# Designing a minibinder for an IraD/Gp25-like protein

The target was a bacterial IraD/Gp25-like domain-containing protein.

Target sequence: MSGNESFLGTGFSFPISVDNTGNIAQSRYENSIADSIHIILSTSRGERVMRPDFGCNLNDLVFAPNNARTLALAKHYVEEALTRWEHRIVLQDVSVQSDPDRENQINVKIRYLVRSVNTYFNMVYPFYLERGELDTQSQLG

Starting binder: DILFEILDKIEDTNAQLARAFKELKEARESGGDSKRIKELEKEIEELDISLHKLLRQYKKEYDAQ

In silico complex, binder last:
Amino acid sequence: MSGNESFLGTGFSFPISVDNTGNIAQSRYENSIADSIHIILSTSRGERVMRPDFGCNLNDLVFAPNNARTLALAKHYVEEALTRWEHRIVLQDVSVQSDPDRENQINVKIRYLVRSVNTYFNMVYPFYLERGELDTQSQLG
Amino acid sequence: DILFEILDKIEDTNAQLARAFKELKEARESGGDSKRIKELEKEIEELDISLHKLLRQYKKEYDAQ
Repeated sequence: MSGNESFLGTGFSFPISVDNTGNIAQSRYENSIADSIHIILSTSRGERVMRPDFGCNLNDLVFAPNNARTLALAKHYVEEALTRWEHRIVLQDVSVQSDPDRENQINVKIRYLVRSVNTYFNMVYPFYLERGELDTQSQLG
Repeated sequence: DILFEILDKIEDTNAQLARAFKELKEARESGGDSKRIKELEKEIEELDISLHKLLRQYKKEYDAQ
């Protein structure tokens, strides 16, 4: 019942044991790592003054067209940043796809192993594209 | 600025985590003392808790801009 795992531990008053199932047990490590990934990916390396090497070049793509080349660059930038700055994981796969319903959104799907608990996790990081400073996308659309 | 101060602390904590994790890996691979391994695991847990607080503080301040 892969599609129904969300109701096994969501909001119920049942006792929930921590194990390596990943869907029911939420640990401080899982939340901390997810927060770290969000900070790394959302922090632009384009800051010119104080922290030029922390963060991710993903934000350089904000004005790029939503096409296969942009998706490939996004994948590369995410892999580079997480390998550099998140040592608590072994990165398994980064998959980048355009959102089927939102033409200005790409979805970065990240699969990783948390070394300290030897448990696999997935997260999706949405990244929003902008059409430029004059916002001509809605007129051409 | 407060965002740069928090980020500096995040960077320091990540550096300590990277060193502790490397030492833990080396200890496990050399058949190391289980007491040493437990000490490193505790240190990593404490650093992770600290990092979690810093990341949430950073996001709160970042979103307030």

All structures and binding outcomes here are computational predictions, and none has been measured.

1. The first variant was E45K, in the binder's second helix, where the glutamate had no steady contact with the target. Predicted binding with E45K worsened, and the starting design remained the running best. The variant could not be placed on the target with confidence. Reversing a charge can matter at a distance, but the contacts did not explain this result.

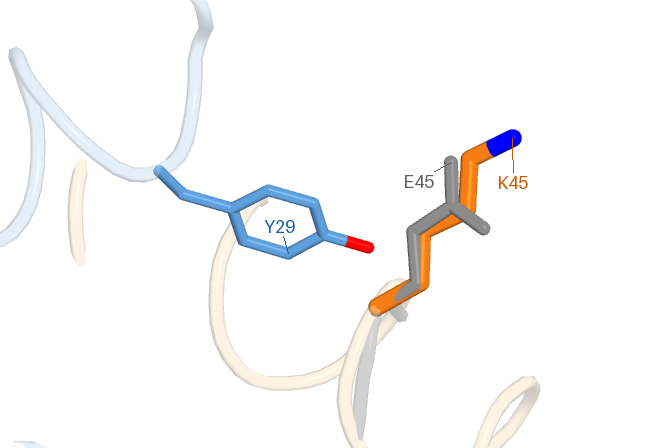
E45K laid onto the earlier design's pose near target Y29, with the old side chain in gray, the new one in orange and target residues in blue. The close-ups each come from a single predicted structure, whose polar contacts are dashed; only those that persist from model to model count as bonds in the text.

2. L55F changed a second-helix leucine that rested against target S36 and I39. As a result, predicted affinity rose, and this became the running best. The phenylalanine touched target S36, I40 and F54, while binder N14 gained a hydrogen bond to the backbone of target W85. The larger ring probably filled this mostly hydrophobic patch more completely.

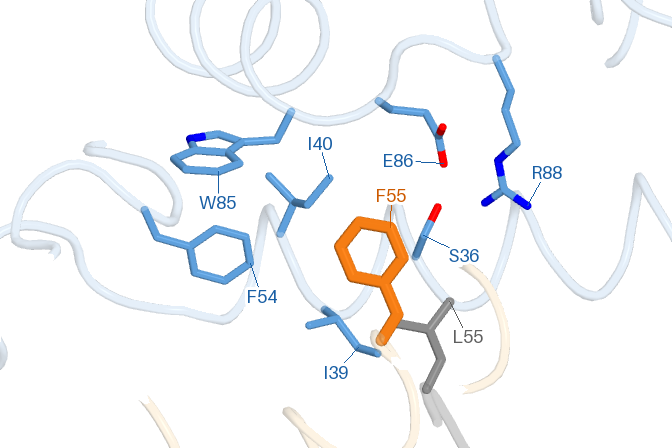
L55F with target S36, I39, I40, F54 and W85.

3. E11Y+F21S altered the first helix, where E11 formed a salt bridge with target R84 and F21 lay against target R115 and S116. I'd call the pair a heavy loser for predicted binding, and it was dropped. No reliable binding mode emerged. Tyrosine removed a negative charge and serine removed a broad packing surface, so either or both could have been responsible.

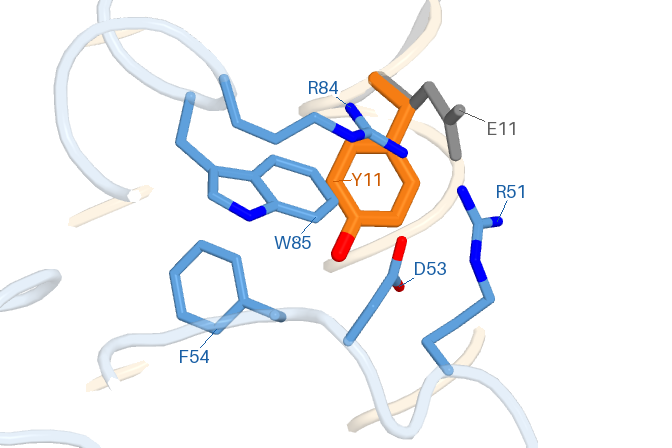
E11Y laid onto the earlier design's pose, with target R51, D53, R84 and W85.

4. L51D replaced a second-helix leucine that leaned on target R88. This binder was predicted to bind far more weakly than the running best, with no dependable placement on the target. An aspartate beside an arginine might look attractive, but arginine also offers a hydrocarbon stem to pack against. Leucine probably used that surface, where a short, charged side chain would be costly to bury.

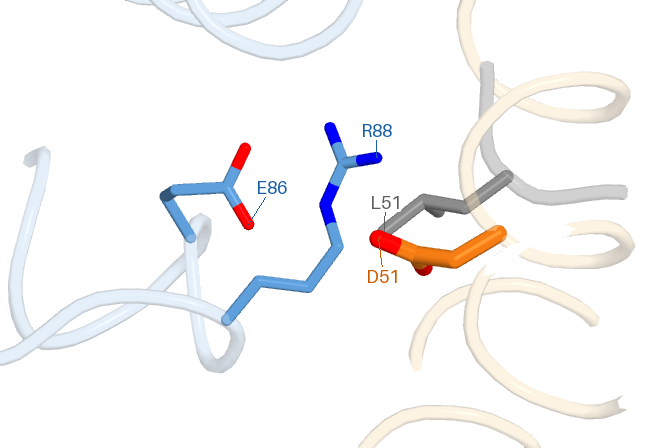
L51D beside target E86 and R88.

5. Y58R swapped out a second-helix tyrosine that contacted target F54. With Y58R, the modelled complex seemed much more loosely bound, and its arrangement was uncertain, so the tyrosine stayed. A flexible, positively charged side chain was probably a poor substitute for a ring against this hydrophobic surface.

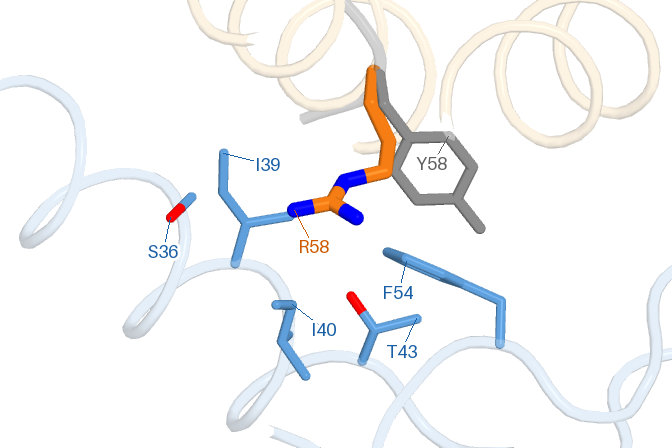
Y58R laid onto the earlier design's pose, with target I39, I40, T43 and F54.

6. E11Q+F55G changed the glutamate paired with target R84 and the phenylalanine nestled against target S36, I40 and F54. Predicted binding worsened sharply, with no trustworthy pose, and neither mutation was kept. Glycine would leave a cavity and tends to destabilize helices, while glutamine cannot form a salt bridge. This variant could not separate those effects.

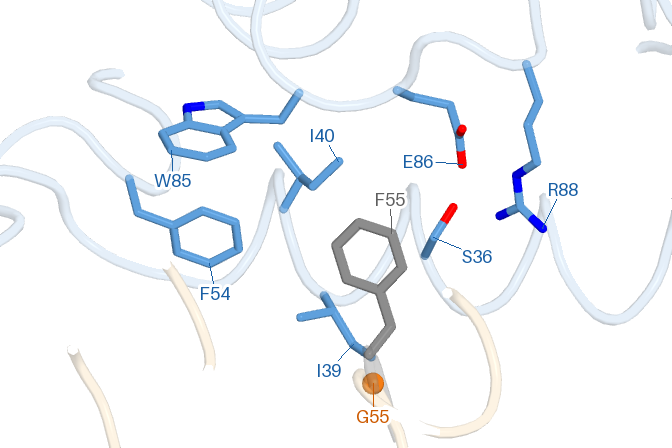
F55G laid onto the earlier design's pose, with target S36, I39, I40 and F54.

7. D1L changed the binder's N-terminal residue, which only grazed target V49. Predicted affinity was neither gained nor lost, so the running best stood. The leucine found no steady partner. Elsewhere, binder F21 lost contact with target S116, and binder E11 sat near the like-charged target D53. The end of the chain was probably too peripheral for extra hydrophobicity to help.

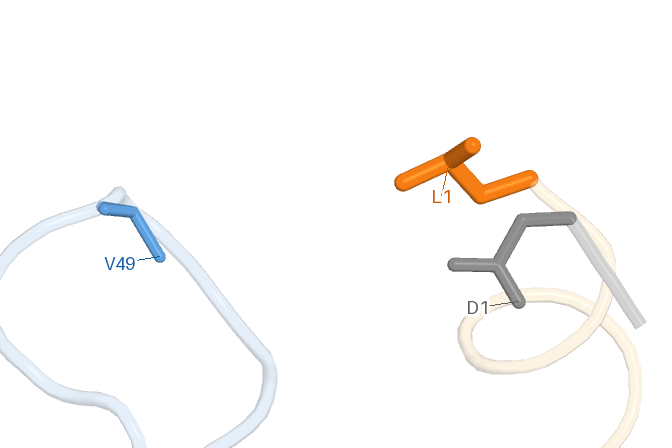
D1L near target V49.

8. F21K replaced the first-helix ring lying against target R115 and S116. I'd call F21K a big loser for predicted binding, and the phenylalanine stayed. The model gave no convincing placement. An aromatic face can pack well against arginine, whereas lysine probably gave up that packing and brought a positive charge close to target R115 and R88.

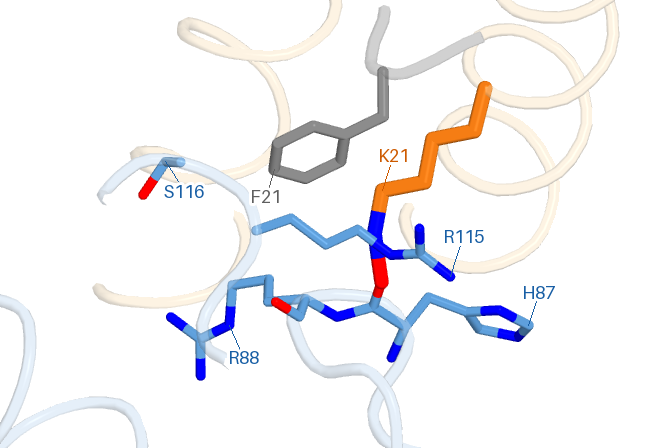
F21K with target H87, R88, R115 and S116.

9. F4D+F21K combined that lysine with a change near the start of the first helix, where F4 touched target M50 and R51. This binder was expected to bind far more weakly than the running best, and it too lacked a reliable pose. Since F21K alone had been enough for a large predicted loss, the result said little about aspartate at position 4.

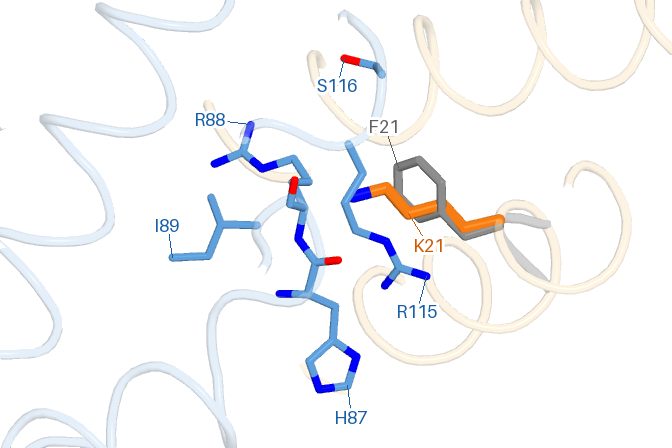
F21K laid onto the earlier design's pose, with target H87, R88, R115 and S116.

10. A18D+H52V changed both helices. Binder A18 just brushed target H87, while binder H52 touched and hydrogen-bonded to target S32. With this pair, the modelled complex seemed much more tightly bound, and both mutations joined the running best. D18 packed against target H87, hydrogen-bonded to it and formed a salt bridge with target R115. V52 still touched S32, without the hydrogen bond. Matching an acid to a basic patch is an appealing explanation, but neither mutation was tested alone, so the credit belongs to the pair.

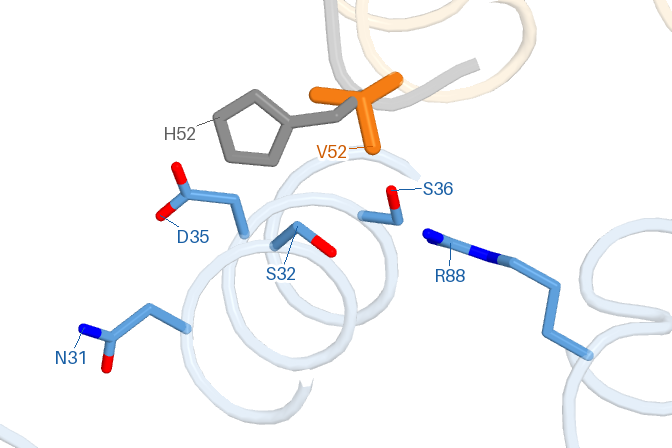
H52V with target N31, S32, D35 and S36.

11. L7Q put a polar side chain in place of a first-helix leucine that contacted target R51, F54 and W85. Predicted binding improved greatly, making this the running best. The glutamine lay against target P52, D53 and W85 and hydrogen-bonded to the backbone of D53 and F54. Binder F4, I10 and F55 picked up target P52, F54 and I39 respectively, although binder V52 lost touch with S32. The amide probably satisfied backbone groups in this loop that leucine could only cover.

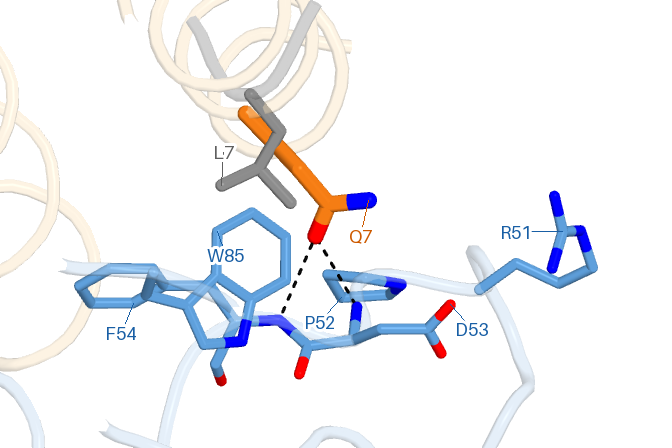
L7Q with target R51, P52, D53, F54 and W85.

12. E11K reversed the charge of the first-helix glutamate that paired with target R84 and rested on target W85. As a result, much of the predicted affinity was lost, and E11 was retained. The complex could not be modelled with confidence. Lysine probably turned attraction to R84 into repulsion. The earlier variants carrying tyrosine or glutamine here also fit a preference for an acid, though each included another mutation.

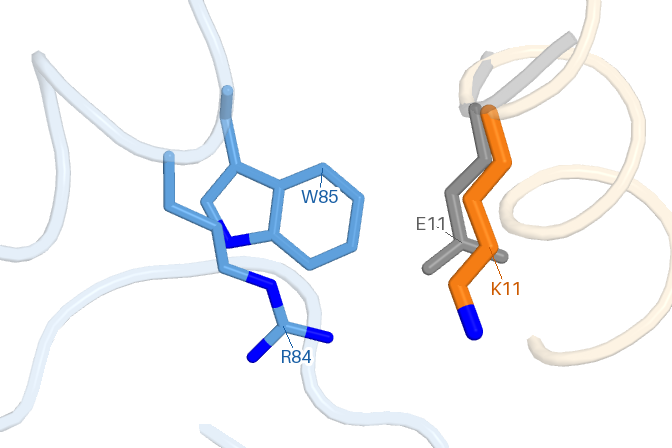
E11K laid onto the earlier design's pose, with target R84 and W85.

13. F4I exchanged the first-helix ring touching target M50, R51 and P52 for a smaller, branched side chain. I'd call F4I neutral for predicted binding, and it was not carried forward. Isoleucine kept only the P52 contact, while binder E45 gained a salt bridge with target R28. Either the ring's extra contacts added little or the new bridge offset their loss.

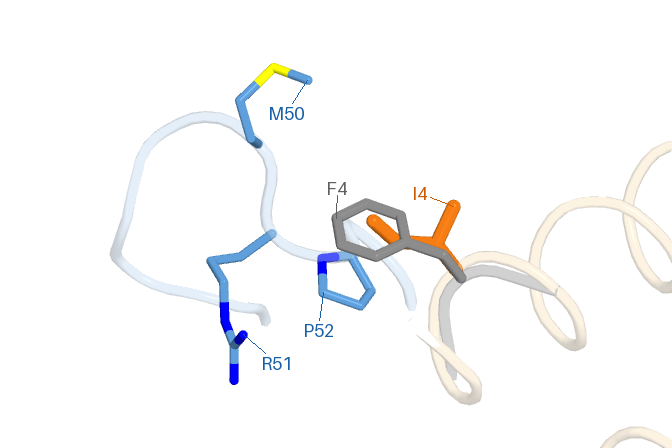
F4I with target M50, R51 and P52.

14. Q7L+F55Y restored leucine where glutamine bonded to the backbone of target D53 and F54, and added a hydroxyl to the ring touching target S36, I39, I40 and F54. This binder was predicted to bind far more weakly than the running best, so it was set aside. Y55 kept the ring's contacts and hydrogen-bonded to the backbone of target W85, and binder D8 and E11 gained salt bridges with target R51. However, L7 touched target R51 and F54 without the backbone bonds, and binder F4 and I10 lost target P52 and F54 respectively. Given variant 11, removing the glutamine was the likely cost, though the tyrosine's own effect remained unknown.

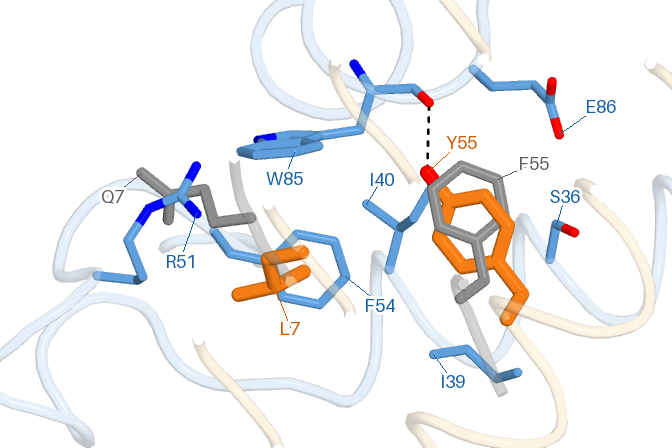
Q7L+F55Y with target S36, I39, I40, R51, F54 and W85.

15. I10T changed a first-helix isoleucine that sat against target F54 and W85. With I10T, the modelled complex seemed far more loosely bound, and the isoleucine stayed. Threonine held on to W85 but lost F54, and the binder shifted on the target. Although it branches like isoleucine, threonine was probably too small and polar to span both rings.

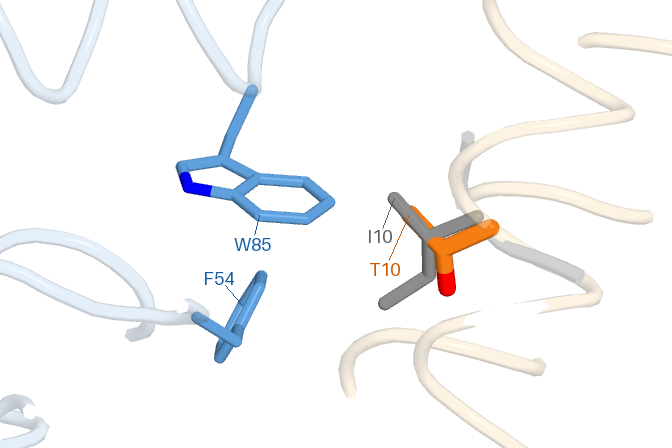
I10T with target F54 and W85.

16. K59E reversed the charge of a second-helix lysine that touched target I39 and hydrogen-bonded to target S42. Predicted binding held, and the running best was unchanged. Glutamate kept the I39 contact but lost the hydrogen bond, suggesting that neither the bond nor the sign of the charge mattered much here.

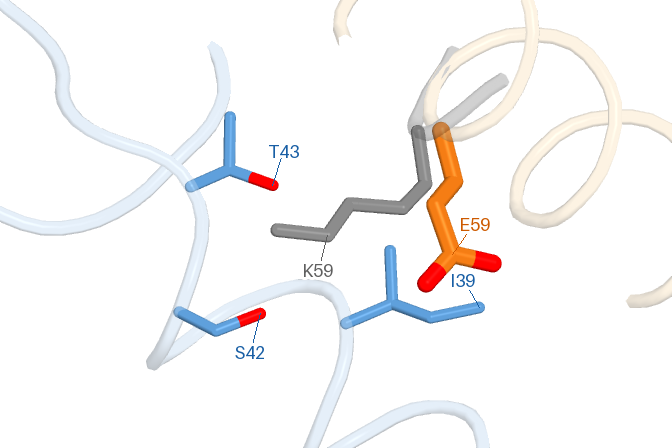
K59E with target I39, S42 and T43.

The best design overall was variant 11, carrying L7Q+A18D+H52V+L55F. It had a confidently modelled interface and was predicted to bind far better than the starting design.

Final binder: DILFEIQDKIEDTNAQLDRAFKELKEARESGGDSKRIKELEKEIEELDISLVKLFRQYKKEYDAQ

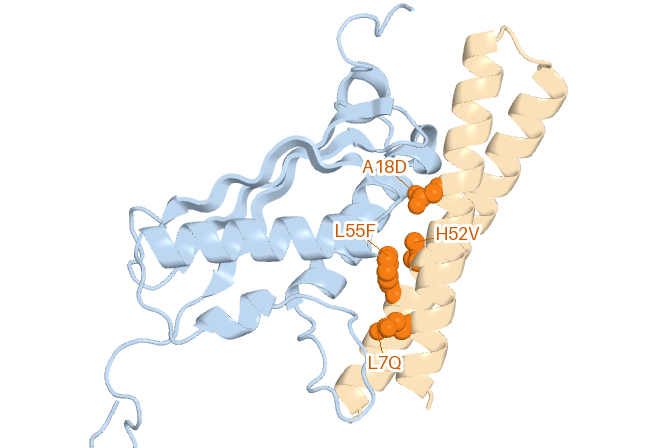
The final complex, with the target in pale blue, the binder in pale orange and the side chains that differ from the start as orange spheres.

The predictions favored a binder that covered the hydrophobic surface around target I39, I40, F54 and W85, with isoleucine at binder position 10, phenylalanine at 55 and tyrosine at 58. Beside that surface, they favored glutamine over leucine at 7, where an amide could bond to the backbone of target D53 and F54.

The target's arginines appeared to want both charge partners and packing partners. The predictions favored glutamate at binder position 11 for R84, leucine at 51 against R88 and phenylalanine at 21 against R115. Aspartate at 18, facing target H87 and R115, was favored together with valine at 52. Binder D48 and R56 paired with target R88 and D35, and binder N14 and Y62 bonded to the target's backbone, but none of these was varied.

The modelled interface tolerated leucine at binder position 1, isoleucine at 4 and glutamate at 59. The predictions argued against lysine at 11, 21 or 45, arginine at 58, aspartate at 51 and threonine at 10. Overall, they favored keeping the hydrophobic contacts fully packed and placing polar groups where the target offered a matching partner.